# Substitutions in a minibinder designed against ribonuclease H

The target was ribonuclease H from Planctomycetota.

Target sequence: MPKPDFKLFTDGGASPNPGPGGWAFILASADGQMSEHFGGEPDSTNNRMEMTAVIRGFEAALAASEGGKPALELIADSKYVLQGLQDWMPGWKKRGWMKAGKPAKPVLNVDLWKQLDVLSQQLDLTFTWVRGHTGHLGNERCDELVKDGIRSVGGTVASER

Starting binder sequence: MLAAVRRLQAFLRRLLAAGNHELYRAIMWPLLWNSNDPYSERFRARAEAYLRGRGSERDFRPR

Modelled complex:
Amino acid sequence: MPKPDFKLFTDGGASPNPGPGGWAFILASADGQMSEHFGGEPDSTNNRMEMTAVIRGFEAALAASEGGKPALELIADSKYVLQGLQDWMPGWKKRGWMKAGKPAKPVLNVDLWKQLDVLSQQLDLTFTWVRGHTGHLGNERCDELVKDGIRSVGGTVASER
Amino acid sequence: MLAAVRRLQAFLRRLLAAGNHELYRAIMWPLLWNSNDPYSERFRARAEAYLRGRGSERDFRPR
Repeated sequence: MPKPDFKLFTDGGASPNPGPGGWAFILASADGQMSEHFGGEPDSTNNRMEMTAVIRGFEAALAASEGGKPALELIADSKYVLQGLQDWMPGWKKRGWMKAGKPAKPVLNVDLWKQLDVLSQQLDLTFTWVRGHTGHLGNERCDELVKDGIRSVGGTVASER
Repeated sequence: MLAAVRRLQAFLRRLLAAGNHELYRAIMWPLLWNSNDPYSERFRARAEAYLRGRGSERDFRPR
């Protein structure tokens, strides 16, 4: 298995959903460096925050890269984001970002999917799904940071576990 | 196993609260990088030993 240049851990959520949202990522590089980031939006959704975390993380990895097409492992607990990147986007792009169906309808969150498309083309991606809240330190730390993001925009989150 | 993860998280939070970001990153990076292999279990055991007073900060410095 090729070694990644970066490992990116992401999380996002809104409480309530929809409502105040937070996103977070942790970027780790093969050379031993790491950073943690979070932010918030006052009116968002779980899925939009998960996507925003990945967008910001991809941007950070590209900014830290010495050029080329860096290898990045994305570790996330969002099946929506991971399935979108792996399975759904090829069909959406082929149809001009419209869902298949009777009357064609725009893909939800298309603004963020288009950003992910541009960024993902600059990276050599692998994907790892993790189940949230099960003791994965990166995922659990991202969850803490997401709560900070939600609080930063006036949201309230339940007490931590 | 989960209890050990909780103790490690609490220790890492104390490092951040104390402003010891260098040690935080030195411990956290290997745990993140090796999170899904047997090596990360050994790092977790080392971190747990440190919390119980059996190890030192040098156990986490890069070699």

All structures and effects on binding described here were predicted computationally, and none was measured in a laboratory.

(1) The first candidate carried N36P, in a binder loop where the asparagine only grazed target T128 and H136. It was expected to bind about as well as the starting design, which remained the baseline. The proline made no lasting contact with the target, and the asparagine had apparently contributed little that could be lost.

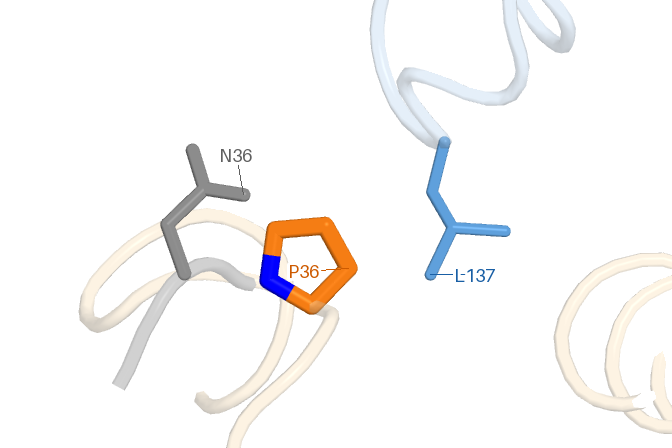
N36P near target L137, with the old binder laid onto the new pose; in the close-ups the old side chain is gray, the new one orange and target residues blue. In every panel, a dashed line is a polar contact in that particular model; the text follows the consensus of the predictions, so the two can differ.

(2) W33Q replaced a tryptophan in the binder's second helix that lay against target P4, F6, K7, A28, S29 and A30 and formed a backbone hydrogen bond with K7. The candidate was expected to be a weaker binder and was set aside. Glutamine only brushed target K7 and A28, probably because a small polar side chain could not cover the surface spanned by the broad indole ring.

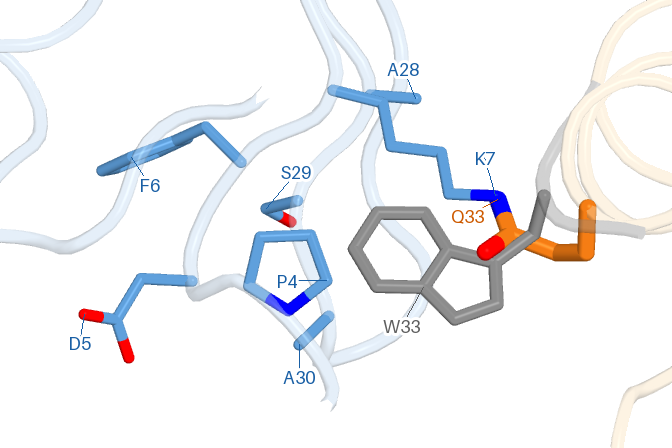
W33Q with target P4, F6, K7 and A28 to A30.

(3) L8I altered a leucine in the binder's first helix that had no stable contact with the target. The prediction was for a stronger binder, and this candidate became the baseline. Isoleucine had no stable contact either, so the interface did not explain the gain. Its branching close to the backbone may have changed how the helix packed within the binder.

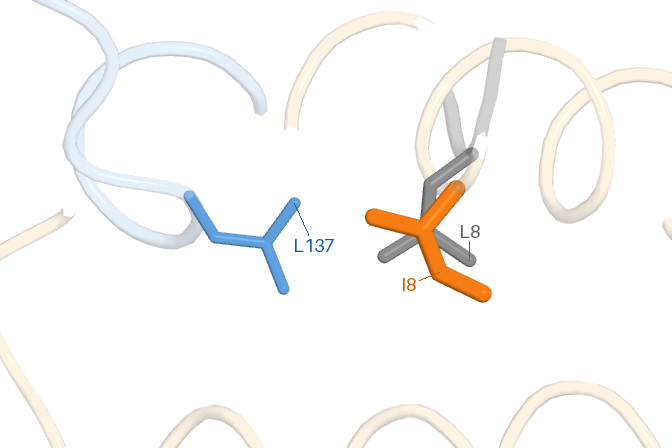
L8I beside target L137.

(4) In R13Q/Y24F, the first substitution removed a first-helix arginine that formed a salt bridge with target E144, although it also lay near the like charge of target R161. The second removed the hydroxyl of a second-helix tyrosine that rested on target E36 and hydrogen-bonded to E36 and R141. A much weaker binder was expected, and the baseline was kept. Q13 scarcely reached target R141, while F24 packed against target M34 and E36 without hydrogen bonds. Binder Y39 gained contact with target G135, but binder Q9 lost its hydrogen bond to target E140. Losing polar interactions with the target's glutamates was a plausible cause, though the two substitutions could not be separated.

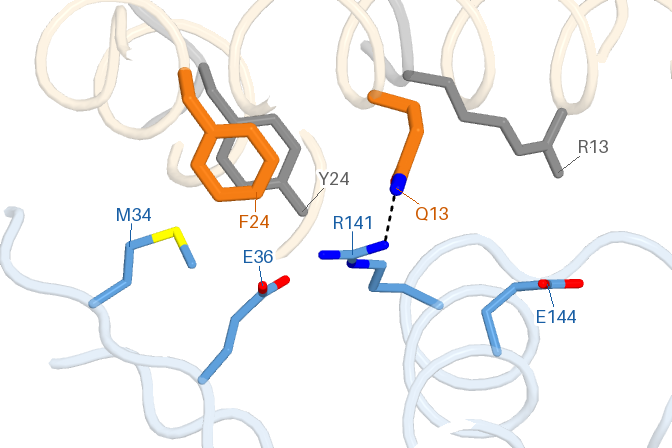
R13Q/Y24F with target M34, E36, R141 and E144.

(5) P30D/N36P changed a second-helix proline with no lasting target contact and the loop asparagine, which in this baseline lightly touched target K7 and E73. The candidate was expected to be a stronger binder and was adopted as the baseline. D30 made no steady contact, and P36 only grazed target H136. Elsewhere, binder Y24 gained packing on target M34, binder L32 shifted from target M34 to L137, and binder Y39 hydrogen-bonded to the backbone of target T134, while binder W29 left target A30. Removing a proline from the helix may have let these neighbours settle differently. N36P alone had been neutral on the earlier baseline, but P30D was not tested alone, so the gain belonged to the pair.

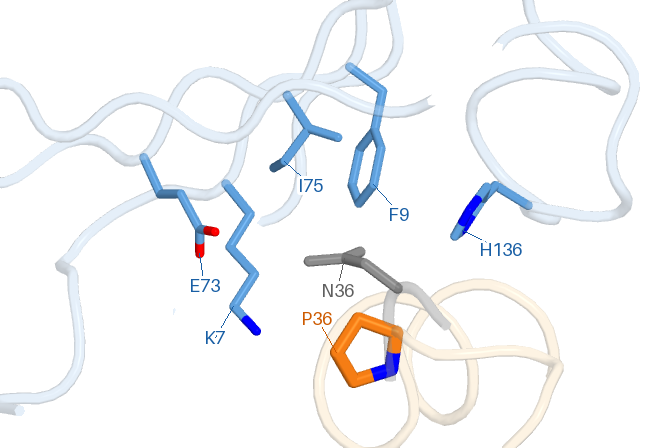
N36P with target K7, F9, E73, I75 and H136.

(6) S56T added a methyl group to a binder loop serine that did not engage the target. Predicted binding was essentially unchanged, and the serine was retained. Threonine also stayed clear of the target, as might be expected of a conservative change away from the interface.

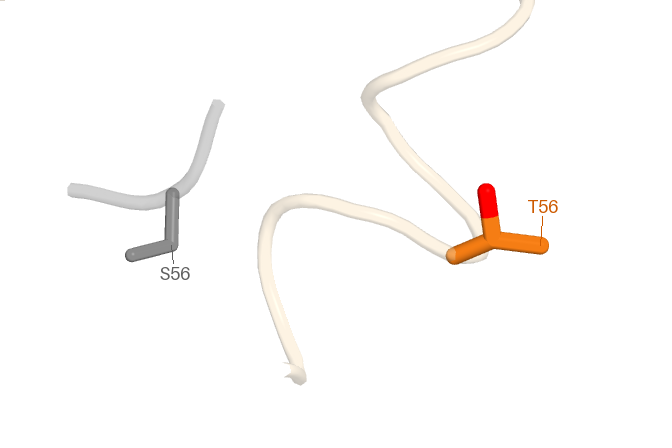
S56T, with the old binder laid onto the new pose and no target residue close enough to be drawn.

(7) R6H/P36N replaced the first-helix arginine that paired with target E140 and reverted the loop proline that brushed target H136. This candidate was expected to be a far weaker binder and was discarded. Neither new residue held a contact, and binder P38 lost its packing on target G135 and H136. Histidine, shorter than arginine and mostly uncharged, was probably unable to sustain the salt bridge, although the reversion may also have loosened the loop.

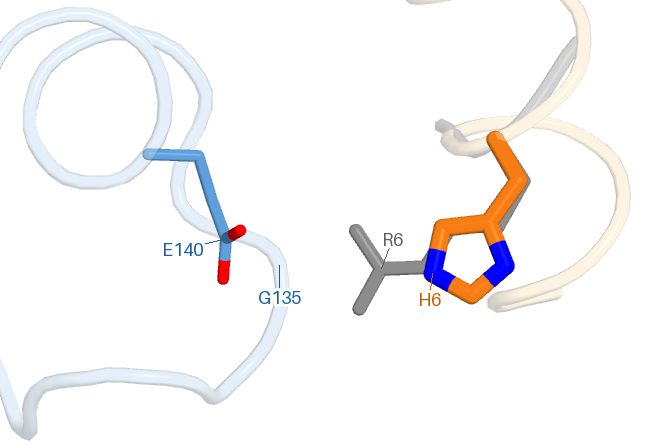
R6H with target G135 and E140.

(8) L2T/F43D exchanged two hydrophobic binder residues for polar ones. L2, in the first helix, had skimmed target T134 and G135, and F43, in the third, had skimmed target L137. The modelled result was a much weaker binder, so the baseline stood. T2 and D43 made no stable contacts, binder Q9 lost its bond to target E140, and binder P38 left target G135. The original contacts seemed too light to explain so large a loss. One possibility was that aspartate disrupted hydrophobic packing within the binder, but neither substitution was isolated.

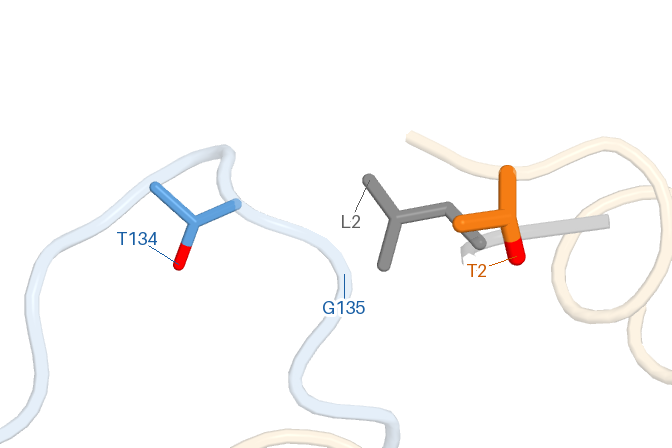
L2T with target T134 and G135.

(9) Y24V/R25N altered adjacent residues of the binder's second helix. Y24 had packed on target M34 and E36 and hydrogen-bonded to E36 and R141, while R25 lay against target M34. The pair was expected to give a far weaker binder and was not kept. N25 still touched M34, but V24 had no steady contact. Binder L2 and V5 gained packing on target E140, and V5 on L137 too, while the bond from binder Q9 and the loop contacts of binder P38 disappeared. Valine's lack of both reach and a hydroxyl offered the likeliest explanation, though R25N may have contributed.

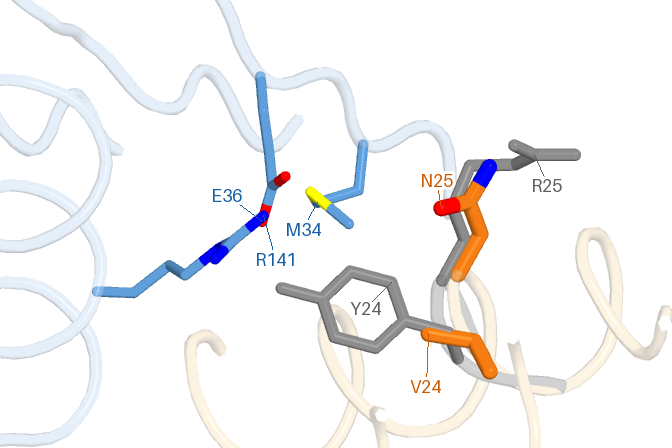
Y24V/R25N with target M34, E36 and R141.

(10) Y50F removed the hydroxyl from a tyrosine in the binder's third helix that had no persistent target contact. Neither a stronger nor a weaker binder was expected, and the baseline was unchanged. Phenylalanine likewise stayed off the target, and its ring presumably preserved any packing within the binder.

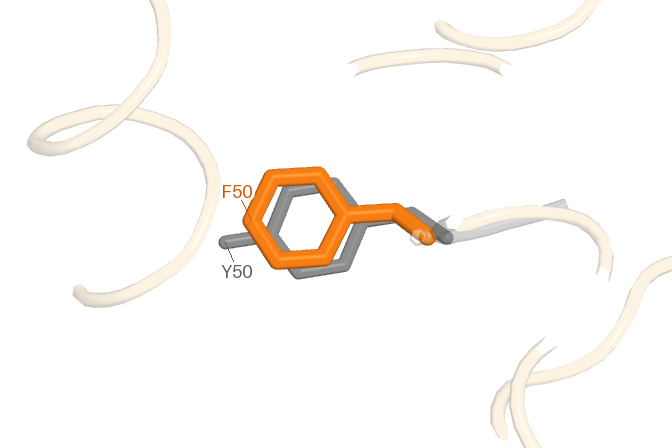
Y50F, with no target residue close enough to be drawn.

(11) L2M/L32Q replaced the first-helix leucine that grazed target T134 and G135 and a second-helix leucine that packed against target F9 and L137. The candidate was expected to be a much weaker binder and was dropped. M2 packed on target T134 and binder I8 reached target L137, but Q32 kept only F9, and binder Y39 lost its bond to the T134 backbone. A polar amide was probably ill suited to lie between two hydrophobic target side chains, although an effect of L2M could not be excluded.

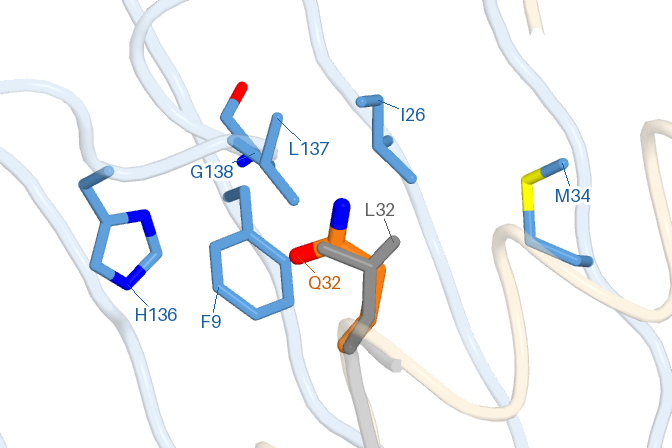
L32Q with target F9, I26, M34, H136, L137 and G138.

(12) Y24F/L31E changed the tyrosine bonded to target E36 and R141 together with a second-helix leucine that rested on target L137. Again a far weaker binder was predicted, and the baseline was retained. F24 kept its packing on target M34 and E36 but lost both hydrogen bonds, and binder Q9 lost its bond to target E140. E31 still lay against L137, now placing a charge beside a hydrocarbon side chain. Either change could have accounted for the loss.

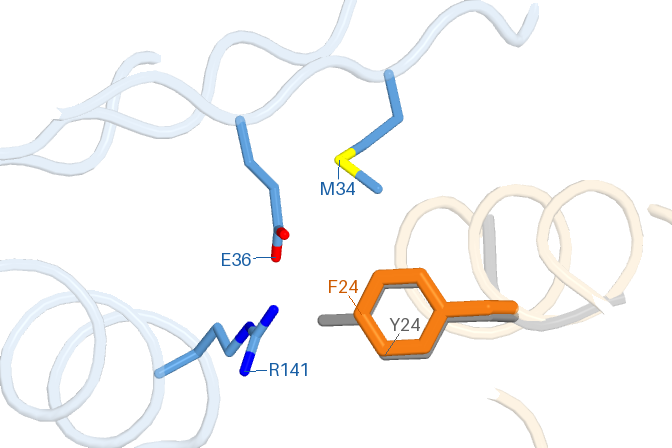
Y24F with target M34, E36 and R141.

(13) R13K/S35A altered the binder arginine paired with target E144 and a loop serine without steady target contact. This candidate was expected to be a stronger binder, and it became the baseline. K13 preserved the salt bridge, while A35 remained off the target. Binder F43 now packed on target L137, and binder M28 ceased to do so. Lysine evidently supplied the charge needed opposite E144, but these small shifts did not clearly explain the gain or assign it to either substitution.

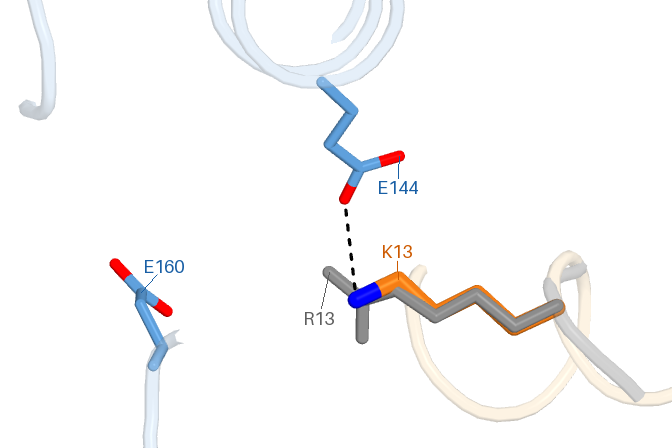
R13K with target E144 and E160.

(14) F43M replaced the third-helix phenylalanine that now lay against target L137. A weaker binder was expected, so phenylalanine was kept. Methionine made no lasting target contact. Hydrophobicity alone thus seemed insufficient here, and the rigid ring probably filled the space beside L137 better than a flexible chain.

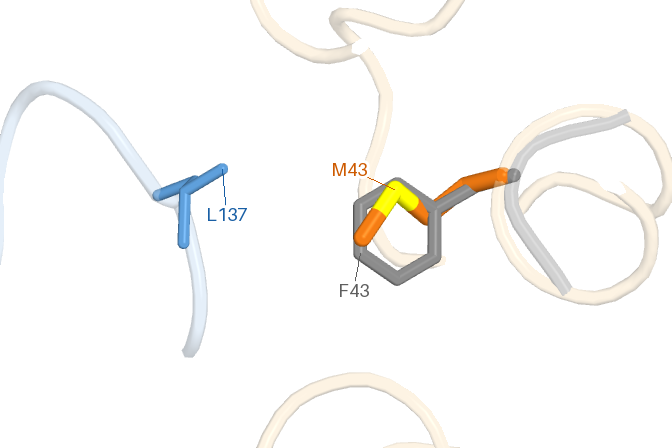
F43M beside target L137.

(15) L31E was next tested alone, replacing the binder leucine that packed on target L137. It was expected to make a much weaker binder and was not carried forward. E31 still contacted L137, and binder M28 regained that contact, but binder P38 and Y39 lost their hold on target T134 to H136. The cost of shielding a carboxylate from water probably unsettled this region. L31E could therefore have explained the result of candidate 12 without any contribution from Y24F.

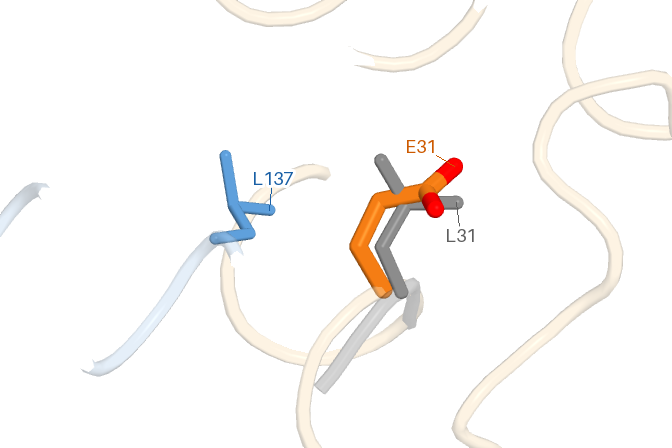
L31E beside target L137.

(16) K13H/W33K replaced the binder lysine paired with target E144 and the tryptophan that covered target P4, F6, K7 and A28 to A30. The expectation was a far weaker binder, and the baseline stayed in place. H13 formed a hydrogen bond to E144 in place of the salt bridge, and K33 only skimmed target K7, S29 and A30. Binder Y39 gained a bond to the backbone of target G135, but binder R6, L32 and P38 lost contacts with target E140, L137 and G135, respectively. Loss of the indole probably mattered, as it had with W33Q, and the missing charge at position 13 may have added to it.

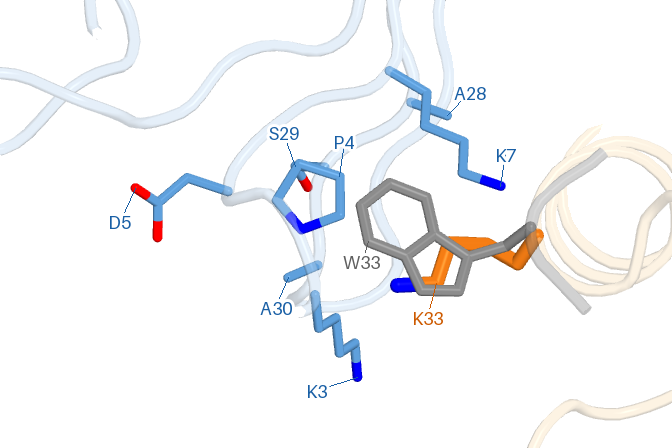
W33K with target K3, P4, D5, K7 and A28 to A30.

(17) L31S put a small, uncharged polar residue in place of the binder leucine resting on target L137. This too was expected to be a much weaker binder, and it was set aside. Serine hardly reached L137, binder L32 lost its own contact there, and binder P38 left target G135 and H136. Together with L31E, this suggested that the position needed nonpolar bulk and that avoiding a charge was not enough.

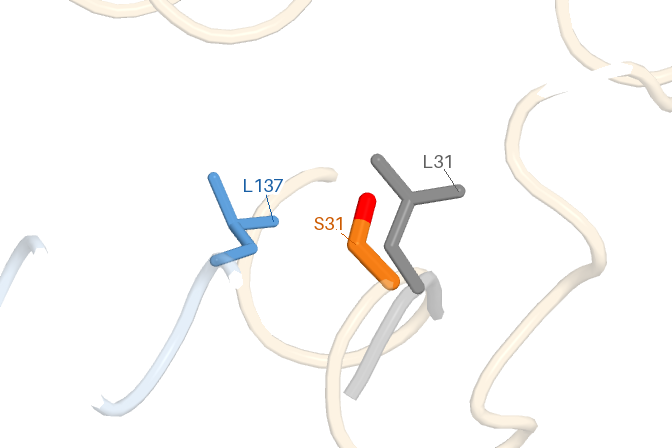
L31S beside target L137.

(18) L32Y enlarged the binder residue that packed between target F9 and L137. A far weaker binder was expected, and leucine was retained. Tyrosine kept F9 but lost L137, which binder L12 now touched. Binder R6 and Q9 both lost their interactions with target E140, and binder Y24 left target M34. The larger, hydroxyl-bearing ring probably displaced the binder. Like glutamine, it failed to span the two hydrophobic residues as leucine had.

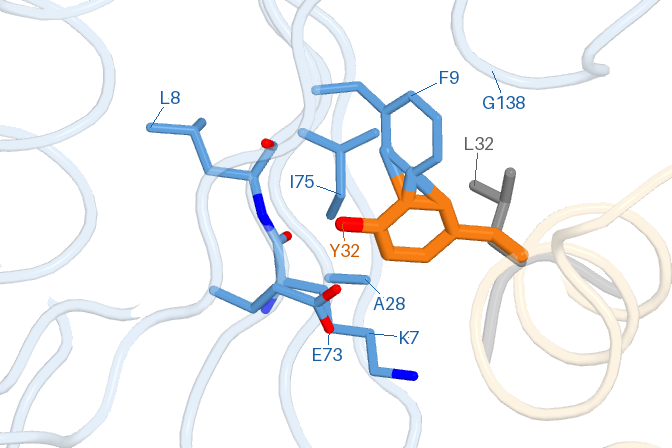
L32Y with target K7, L8, F9, A28, E73, I75 and G138.

The best design overall was candidate 13, which carried L8I/R13K/P30D/S35A/N36P. It was expected to be a far stronger binder than the starting design, and its interface was predicted with confidence.

Final binder sequence: MLAAVRRIQAFLKRLLAAGNHELYRAIMWDLLWNAPDPYSERFRARAEAYLRGRGSERDFRPR

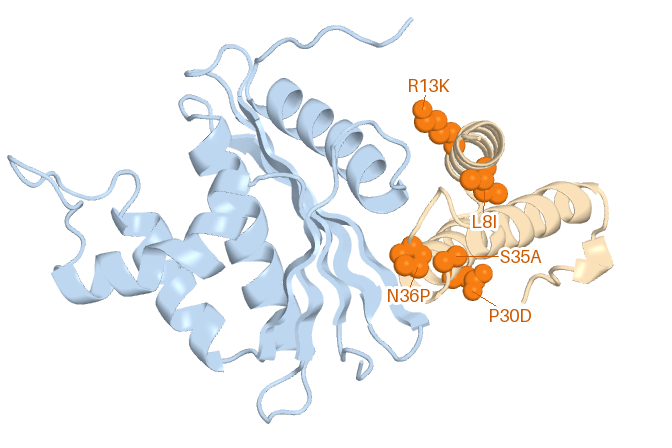
The final complex, with the target in pale blue, the binder in pale orange and side chains that differ from the start as orange spheres.

The predictions favored a hydrophobic centre built on the binder's second helix. Position 33 was best served by tryptophan, covering target P4, F6, K7 and A28 to A30, and position 32 by leucine, spanning target F9 and L137. Target L137 was further enclosed by binder I8, Q9, L31 and F43, with single substitutions supporting nonpolar bulk at 31 and an aromatic ring at 43. Binder R25, M28 and W29 lay against target M34, and P38 and Y39 held the target loop from T134 to H136, though none of these five was varied alone.

Around this centre, the predictions favored polar partners for the target's glutamates: arginine at binder position 6 and glutamine at 9 for E140, a positive side chain at 13 for E144, and tyrosine at 24 for E36 and the nearby R141. These preferences were less certain, because Q9 was never changed and the others were changed only in pairs. The changes to avoid were polar or charged residues at binder positions 31 to 33, an oversized ring at 32, loss of the ring at 43, and probably removal of the positive charges facing E140 and E144. The predicted gains came from keeping these anchors while adjusting the residues around them.